The target is a bacterial CMP/dCMP-type deaminase domain-containing protein.

Target sequence: MSDIPNWDDYYLEICKVVAARSKDPNTQLGCVIAGPAHEIRTTGYNSFPRGIRDDVPERMARPAKYLWIEHAERNAICNAARCGTPLEGCTLYVEIMPCMDCARAIVQAGIREVIVSQERMAQYSSDYYNEHFGMVEVLFREAGVKVRRHPSP

Starting minibinder sequence: GRRELSEEEDNPESHFLERHPGLVLLLLRAMAAKAAGDQAGFDATVGRIERYMDDHRLSPPQREVVNEYLAQ

Folding the sequences together gives this model.
């Protein structure tokens, strides 16, 4: 009983496994979107879009990579779209709060809840990140999307 | 050093560039002009970058990130 992880611990660990495929030299993030019955509907990790050459060193270097890299959340949503997998009512797991761009996509996909890592979020304490994440939380609140910062076991 | 080796994915001041693709394009232009020895192109592009940072009210730490790229 106590050795079996709860669903939030389970999916945040799967996010780390998903992130392992990312070729980004600096930031590796994975996303899991689960249905109401706790089935995995889709995953995604930060990467260049499908078919875009990711073996061109200049593209993967900062600041150029910021033009080419697609976020784990949007990749997960787009993977579901390619497969015809509905996301209405789902829960999205990702270790760090989505940016505003991904947050808008999450809302439009019908996702009802977003779970992030409390410990990873604590690493982002600057005034810049506090203001930015505050705006994301306003967007989610107005859209009826619940946000939870889940503590590590 | 440590700053150059450590990933800045946890550095709050560097992640902001994802929200400013126009600034990233200007930075790449300035860096290319410098590499080519095009001083006039570099100076003009730096002027556009400075105007951008003022217009978007970038913080001192964010401006420092930009200036580090320009110094390369």
């Amino acid at each position: 009983m106590s050795d079996i992880p709860n669903w939030d611990d389970y999916y945040l660990e799967i996010c780390k496994v998903v992130a392992a495929r990312s070729k980004d030299p600096n930031t590796q993030l994975g996303c899991v979107i689960a249905g109401p019955a706790h089935e995995i509907r889709t995953t995604g990790y930060n990467s260049f879009p499908r078919g875009i050459r990711d073996d061109v060193p200049e593209r993967m270097a900062r600041p150029a990579k910021y033009l080419w890299i697609e976020h784990a959340e949007r990749n997960a949503i787009c993977n579901a779209a390619r497969c015809g997998t509905p996301l209405e009512g789902c829960t999205l797991y990702v270790e760090i709060m989505p940016c505003m761009d991904c947050a808008r996509a999450i809302v439009q996909a019908g996702i009802r809840e977003v779970i992030v890592s409390q410990e990873r979020m604590a690493q982002y304490s600057s005034d810049y990140y506090n203001e930015h994440f505050g705006m994301v939380e306003v967007l989610f609140r107005e859209a009826g999307v619940k946000v939870r910062r889940h503590p590590s076991p | 050093g440590r700053r150059e080796l450590s990933e800045e994915e946890d550095n709050p001041e560097s992640h902001f560039l994802e929200r400013h693709p126009g600034l990233v394009l200007l930075l790449l232009r300035a860096m290319a002009a410098k590499a080519a020895g095009d001083q006039a192109g570099f100076d003009a592009t730096v002027g556009r970058i400075e105007r951008y940072m003022d217009d978007h009210r970038l913080s001192p730490p964010q401006r420092e990130v930009v200036n580090e790229y320009l110094a390369q």

All structures and outcomes described here were computed from predicted models of the binding interface, and none was measured.

## Candidate 1

The binder edits Glu9Asp, Leu17Ile and Leu28His were together predicted to be damaging. In the baseline, which was the starting design, Leu17 rested on target Tyr66 and Leu28 on target Pro63 and Ala64, while Glu9 made only marginal contact. A polar histidine may have suited that small nonpolar patch poorly, but the candidate could not be placed reliably, so its new contacts were unknown. The edits were dropped.

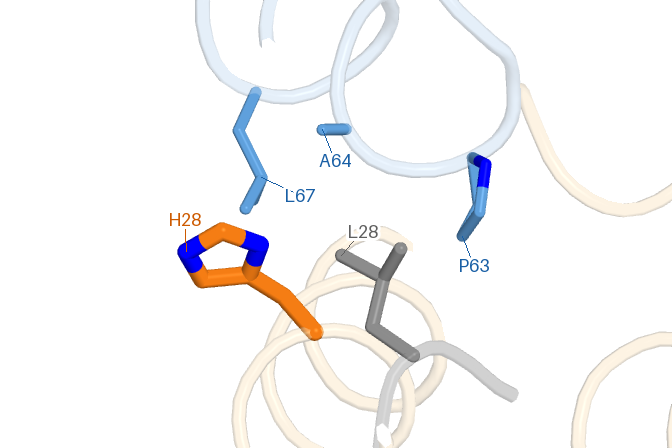
Leu28His is shown near target Pro63, Ala64 and Leu67, with the old side chain gray, the new one orange and target residues blue. The close-ups each come from a single predicted structure, whose polar contacts are dashed; some don't hold up in repeat predictions, and the text doesn't count them.

## Candidate 2

Combining Glu9Leu, Leu17Arg and Leu27Val gave a predicted loss, and the baseline stood. Of the three original binder residues, only Leu17 had substantial contact, with target Tyr66. Arginine put a long, charged side chain in place of that compact hydrophobic one, but with no dependable pose the loss could not be assigned to it.

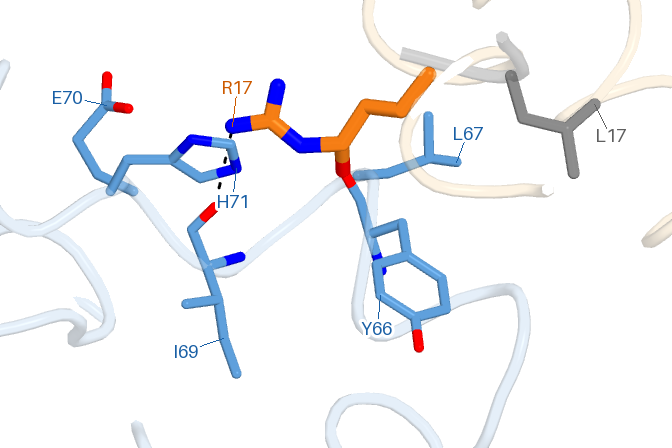
Leu17Arg is shown with target Tyr66, Leu67 and His71, with the old binder overlaid on the new pose.

## Candidate 3

Glu13Leu, Phe16Leu and Met31Ile were expected to hurt and were not kept. Binder Phe16 had lain against target Tyr128, and Met31 against target Pro63, whereas Glu13 was peripheral. Losing an aromatic ring, or exchanging flexible methionine for branched isoleucine, could have spoiled the fit, although the new arrangement was too uncertain to tell.

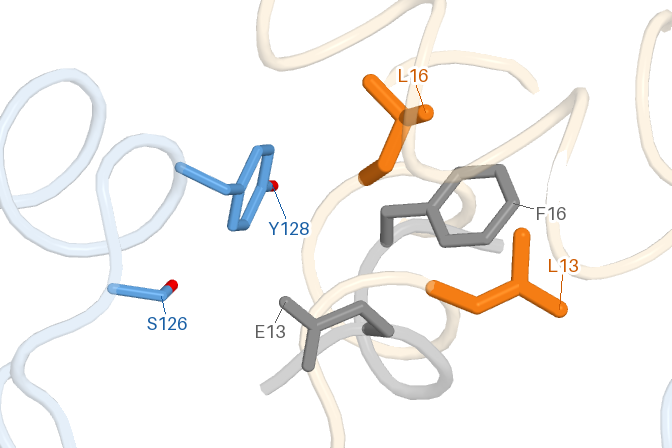
Phe16Leu and Glu13Leu appear beside target Ser126 and Tyr128.

## Candidate 4

Glu13Asn, His15Leu and Leu17Val were predicted to be tolerated, with no gain to carry forward. Binder Leu15 still met target Tyr129 and Val17 still met target Tyr66, suggesting that these rings accepted aliphatic partners. Asn13 had no stable contact. Elsewhere, binder Leu27 gained packing on target Pro63, while binder Glu18 lost its packing on target His71.

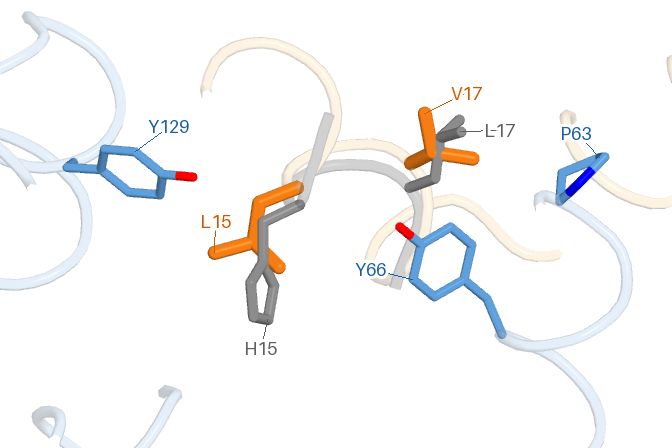
His15Leu and Leu17Val are drawn with target Pro63, Tyr66 and Tyr129.

## Candidate 5

Glu9Leu, Asp10Ile and Glu18Asp were predicted to diminish binding and were discarded. Binder Glu9 and Asp10 had only grazed the target, but Glu18 had packed against target Tyr66 and His71 and hydrogen-bonded to the latter. Aspartate keeps the charge with less reach, and the other edits replaced acids with hydrophobic groups. No reliable pose emerged to separate these effects.

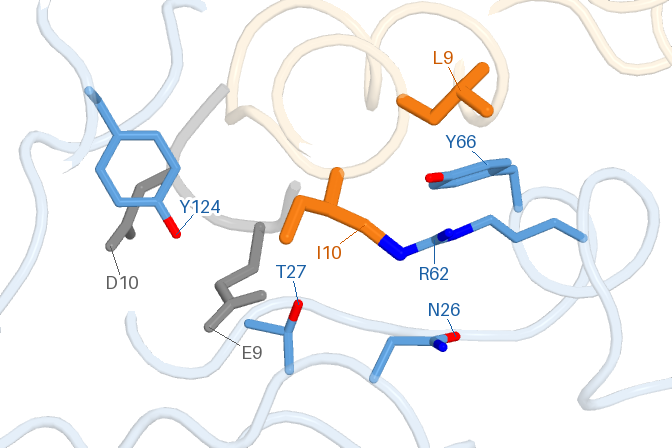
Asp10Ile and Glu9Leu are shown with target Asn26, Thr27 and Tyr124, with the old binder overlaid on the new pose.

## Candidate 6

Asp10Glu, Ser14Asp and Glu18Ser left predicted binding essentially unchanged. Binder Glu10 formed a salt bridge with target Arg120 and a backbone hydrogen bond to target Thr27, and Asp14 hydrogen-bonded to target Tyr66. The short Ser18 kept contact with target Tyr66 but gave up target His71. These gains and losses may have cancelled, and the baseline stayed.

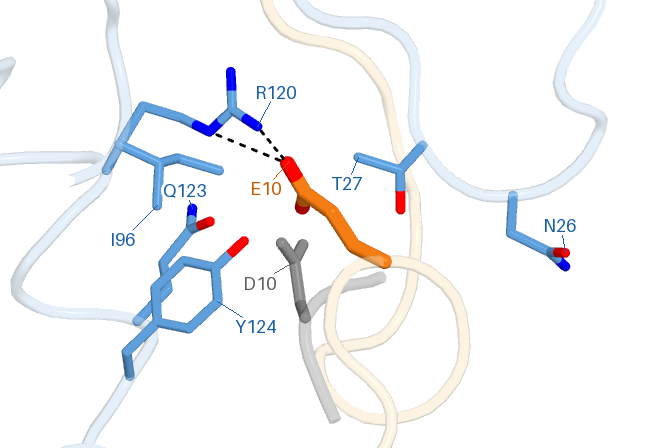
Asp10Glu appears among target residues including Thr27, Arg120 and Tyr124.

## Candidate 7

Asp10Lys, Ser14His and Leu28Gln were predicted to be harmless but were not adopted. Binder Lys10 and His14 made little or no contact, and Gln28 retained target Ala64 but not Pro63. The pose shifted, bringing binder Leu5 onto target Gln123. It also brought like charges together, binder Arg3 near target Arg120 and binder Glu8 near target Asp24, which may have offset the added packing.

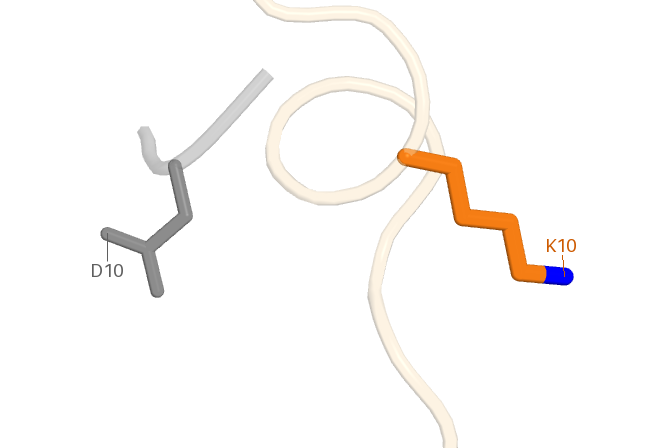
Asp10Lys is shown with the old binder overlaid on the new pose and no target residue near enough to draw.

## Candidate 8

A candidate carrying Glu7Tyr, Leu17Tyr and Glu18Met was a predicted loss and was set aside. It removed the binder carboxylates that had hydrogen-bonded to target Asn26 and His71, and enlarged the residue facing target Tyr66. Lost polar contacts or crowding were both plausible causes, but the model could not settle on a trustworthy placement.

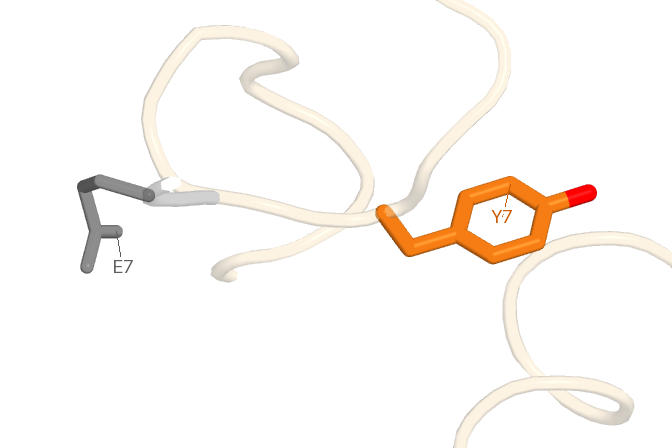
Glu7Tyr is shown with the old binder superimposed on the new pose and no target residue within drawing range.

## Candidate 9

Glu9Asp, Glu13Asp and Phe16Ser were predicted to be harmful, so the baseline remained. The two binder glutamates had only brushed the target, whereas Phe16 had packed against target Tyr128. Serine offers little surface to an aromatic ring, which made it a reasonable suspect, though the uncertain pose could not confirm this.

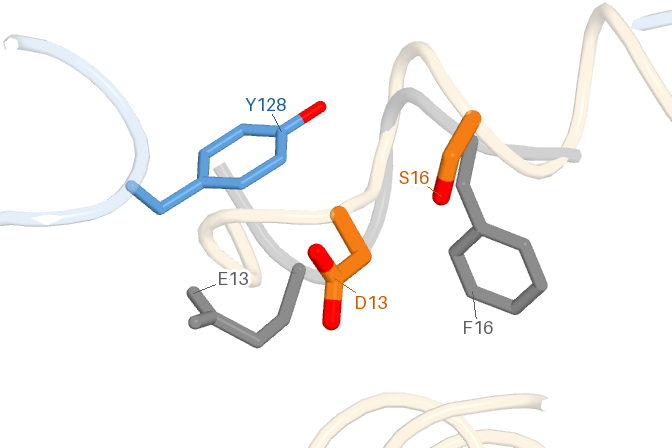
Glu13Asp and Phe16Ser appear with target Tyr128, with the old binder overlaid on the new pose.

## Candidate 10

Phe16Val, Val24Met and Leu27Met were expected to hurt and were dropped. The binder again lost the ring that met target Tyr128, while longer side chains replaced Val24, which had sat on target Pro63 and Leu67, and the peripheral Leu27. As with the earlier Phe16 replacements, no credible pose resulted, but none of those candidates had changed that position alone.

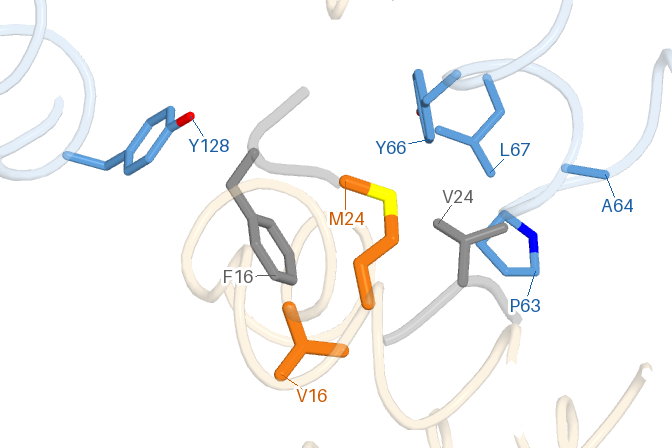
Val24Met and Phe16Val are drawn with target residues including Pro63, Leu67 and Tyr128.

## Candidate 11

Glu9Gln, Pro21Lys and Leu25Gln were predicted to be tolerated, without displacing the baseline. In a shifted pose, binder Lys21 hydrogen-bonded to the backbone of target Tyr66, both Lys21 and Gln25 lay against target Leu67, and Gln9 stayed marginal. The binder's first helix gained contacts with target Tyr66, Tyr124 and Tyr129 but lost packing on target His71. The added contacts brought no clear predicted benefit.

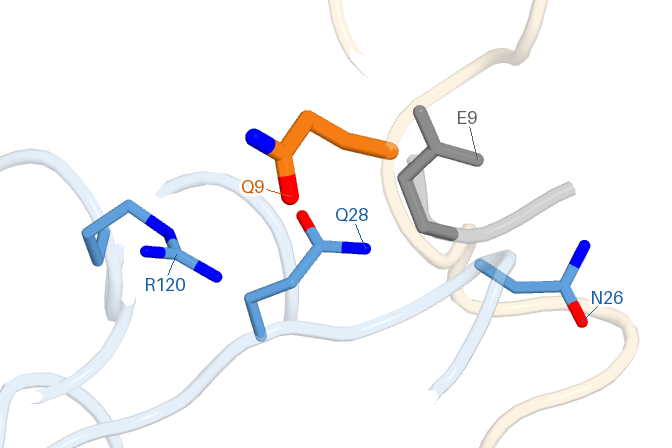
Glu9Gln is shown with target Asn26, Gln28 and Arg120, with the old binder overlaid on the new pose.

## Candidate 12

With Glu13Ser, Leu17Val and Val24Ile, the prediction was neutral and nothing was carried forward. Binder Val17 kept target Tyr66, and Ile24 kept target Pro63 and Leu67, as might be expected of conservative hydrophobic exchanges. Ser13 made only glancing contact. As the pose moved, binder Leu27 gained packing on target Pro63 and binder Pro12 lost it on target Tyr129.

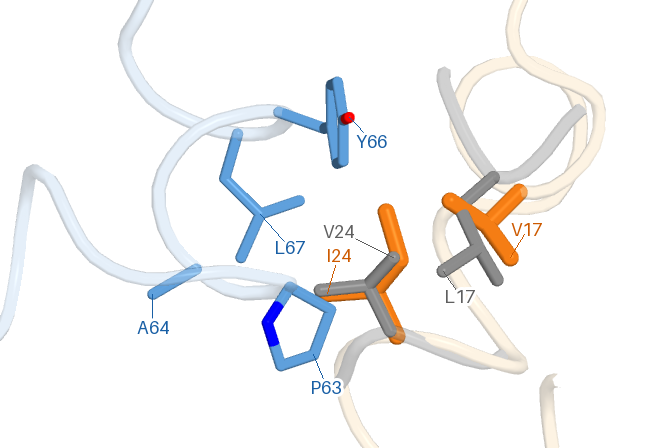
Val24Ile and Leu17Val appear beside target Pro63, Ala64, Tyr66 and Leu67.

## Candidate 13

Glu9His, Leu17Ile and Arg19Ala were predicted to be harmless, and the baseline held. Trimming binder Arg19 removed its hydrogen bond to target Tyr128 and its packing on target His132, while His9 reached target Arg62 in an altered pose. Ile17 preserved contact with target Tyr66, suggesting that this edit alone did not explain the loss in candidate 1.

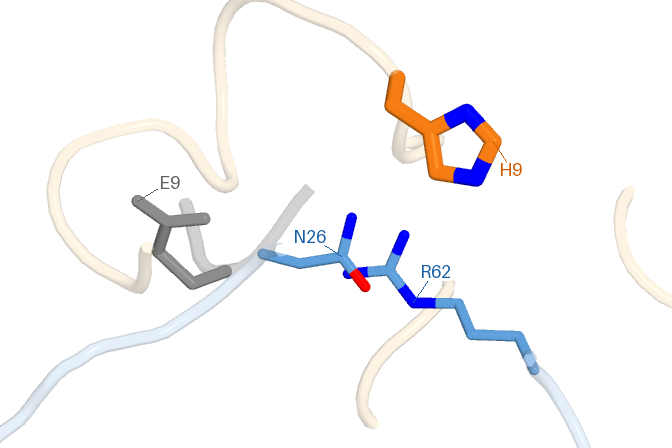
Glu9His is shown with target Asn26 and Arg62, with the old binder overlaid on the new pose.

## Candidate 14

Glu7Asp, Glu18Phe and Leu25Phe were expected neither to help nor to hurt, and were not retained. The shorter binder Asp7 lost the hydrogen bond to target Asn26. Phe18 lay across target Tyr66, Ile69 and His71, perhaps making up in nonpolar surface for the hydrogen bond it could not form. Phe25 met target Leu67 as leucine had.

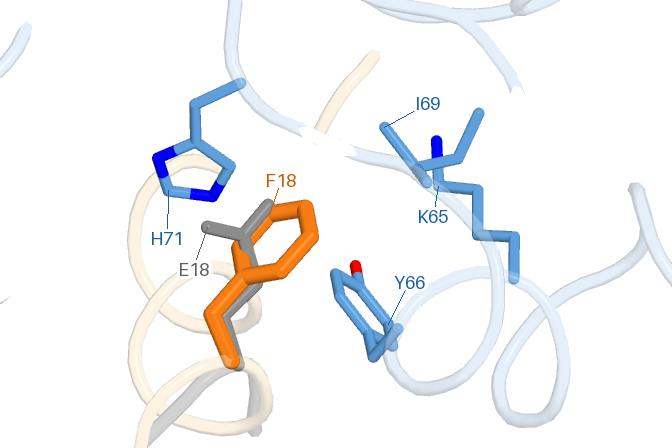
Glu18Phe is drawn with target Lys65, Tyr66, Ile69 and His71.

## Candidate 15

Pro12Ala, Glu18Ser and Arg48Glu produced a large predicted gain, and all three entered the new baseline. Binder Ala12 kept proline's packing and backbone hydrogen bond with target Tyr129 and also reached target Tyr128. Ser18 only skimmed target Tyr66 and His71, and position 48, in the binder's third helix, had no stable target contact before or after.

The pose also shifted. Binder Leu5 met target Arg62, Glu7 formed a salt bridge with target Arg120, and Glu8 settled against target Tyr124. Proline restricts the backbone and lacks the amide hydrogen used in helical bonding, so alanine may have let the first helix seat differently. That remained an inference, since Pro12Ala was never tried alone.

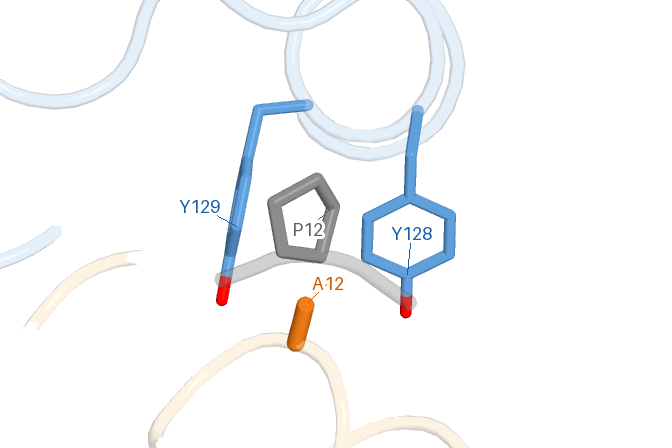
Pro12Ala is shown with target Tyr128 and Tyr129, with the old binder overlaid on the new pose.

## Candidate 16

Asn11His, Ser18Glu and Glu68Asp were predicted to boost binding, and this candidate became the baseline. Binder Asn11 had packed against and hydrogen-bonded to target Tyr124. His11 gave up that hydrogen bond but spread its ring across target Ile96, Tyr124 and Tyr129, adding a side-chain hydrogen bond to Tyr129 alongside the existing backbone one. A ring that is both flat and polar plausibly suited this tyrosine-rich patch.

The restored binder Glu18 recovered its packing on target Tyr66 and His71 and its hydrogen bond to His71, while position 68 remained without stable contact. Binder His15 gained a hydrogen bond to target Tyr128 and left target Cys99, and binder Asp10 lost a salt bridge to target Lys65. Either interface edit, or both, could have supplied the gain.

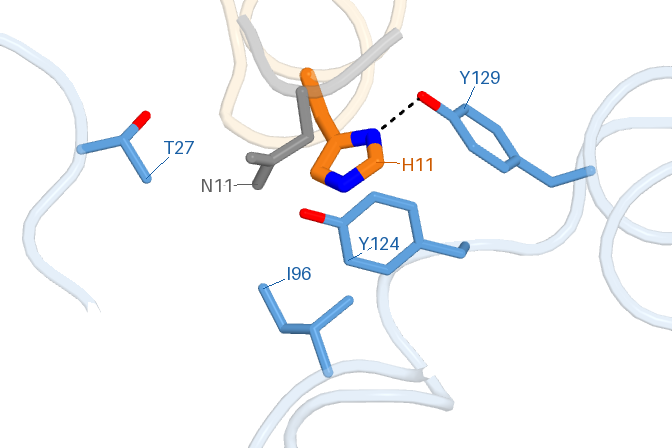
Asn11His appears among target Thr27, Ile96, Tyr124 and Tyr129.

## Candidate 17

Glu7Val, Glu8His and Glu13Trp were predicted to be severely damaging and were rejected. Binder Val7 could reproduce neither glutamate's salt bridge to target Arg120 nor its hydrogen bond to target Tyr124. His8 found contacts with target Gln123 but lost the hydrogen bonds to target Ser126. Trp13, despite its size, hardly reached target Tyr66, to which Glu13 had hydrogen-bonded. Binder His11 and His15 also lost hydrogen bonds, so disruption of a wider polar network was a likely cause.

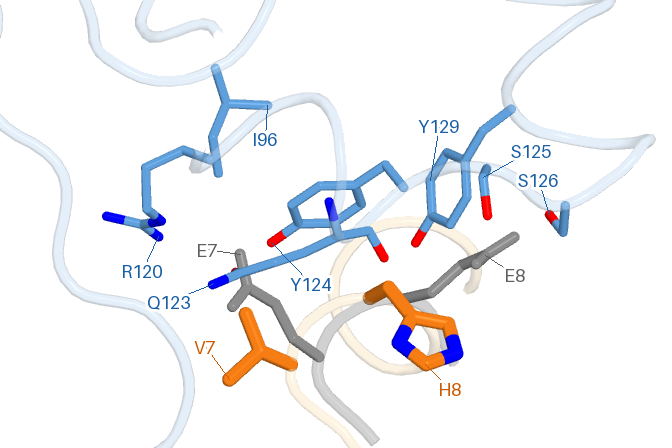
Glu8His and Glu7Val are drawn with target residues including Arg120, Gln123, Tyr124 and Ser126.

## Candidate 18

Glu7Asp, Glu8Asp and Glu18Ile brought a large predicted loss, leaving the baseline in place. Binder Asp7 had no stable contact, and Asp8 stayed on target Tyr124 without bonding to target Ser126. Both kept their charge, which suggested that reach mattered. Ile18 touched target Ile69 and His71 but gave up the hydrogen bond and the packing on target Tyr66. Glu7Asp had been tolerated in candidate 14, before Glu7 had acquired its salt bridge.

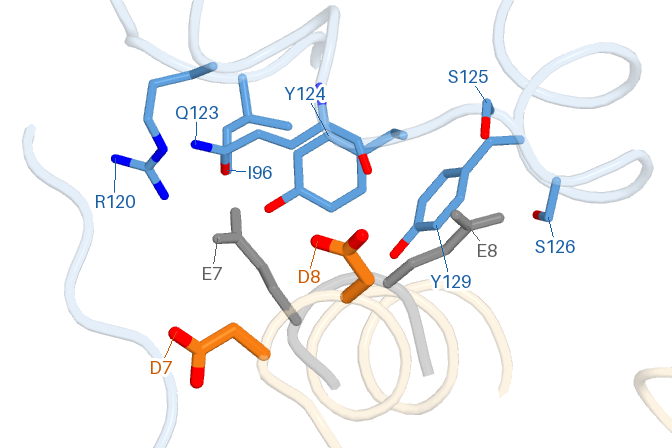
Glu8Asp and Glu7Asp appear with target residues including Arg120, Tyr124, Ser126 and Tyr129.

## Candidate 19

Glu18Ser, Leu27Ile and Met31Gln were predicted to diminish binding sharply and were not kept. Binder Ser18 largely withdrew from target Tyr66 and His71, the polar Gln31 lost methionine's packing on target Pro63, and position 27 stayed marginal. Binder Glu7 also lost its contacts with target Tyr124. Because Glu18Ser had appeared in both a neutral candidate and a much improved one, its cost probably depended on context, or the accompanying edits were responsible.

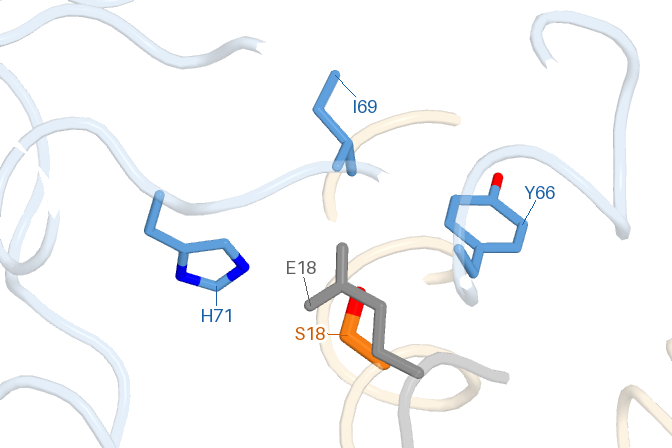
Glu18Ser is shown beside target Tyr66, Ile69 and His71.

## The final design and what the predictions favored

Candidate 16 was the best overall, with a confidently modelled interface and a large predicted gain over the start. It carried Asn11His, Pro12Ala, Arg48Glu and Glu68Asp, with position 18 returned to glutamate.

Final sequence: GRRELSEEEDHAESHFLERHPGLVLLLLRAMAAKAAGDQAGFDATVGEIERYMDDHRLSPPQREVVNDYLAQ

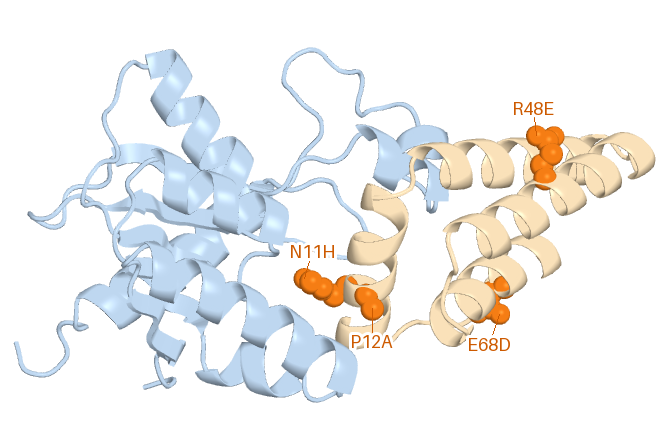
The final complex shows the target in pale blue, the binder in pale orange and side chains that differ from the start as orange spheres.

The predictions favored a binder whose first helix fitted closely against the target's tyrosines. This meant a polar ring at binder position 11, against target Ile96, Tyr124 and Tyr129, and a small, helix-compatible alanine at 12, although neither edit was isolated. In that pose they favored long acidic side chains: Glu7 for target Arg120 and Tyr124, Glu8 for target Ser126, Glu13 for target Tyr66 and, less consistently across candidates, Glu18 for target His71. Binder Asp10 added a salt bridge to target Arg62, and His15 hydrogen-bonded to target Tyr128 and His132.

The other part of the interface was mainly nonpolar. Binder position 17 accepted leucine, valine or isoleucine against target Tyr66 in the starting background, while binder Val24, Leu25, Leu28, Met31 and Tyr69 covered the patch formed by target Pro63, Ala64 and Leu67.

The predictions disfavored combinations that shortened or neutralized binder Glu7 and Glu8 once these were engaged, replaced Met31, or put arginine or tyrosine at 17. Replacing Phe16 in the starting design also accompanied losses, although that residue was not among the final contacts. Each of these cautions rested on edits made in groups.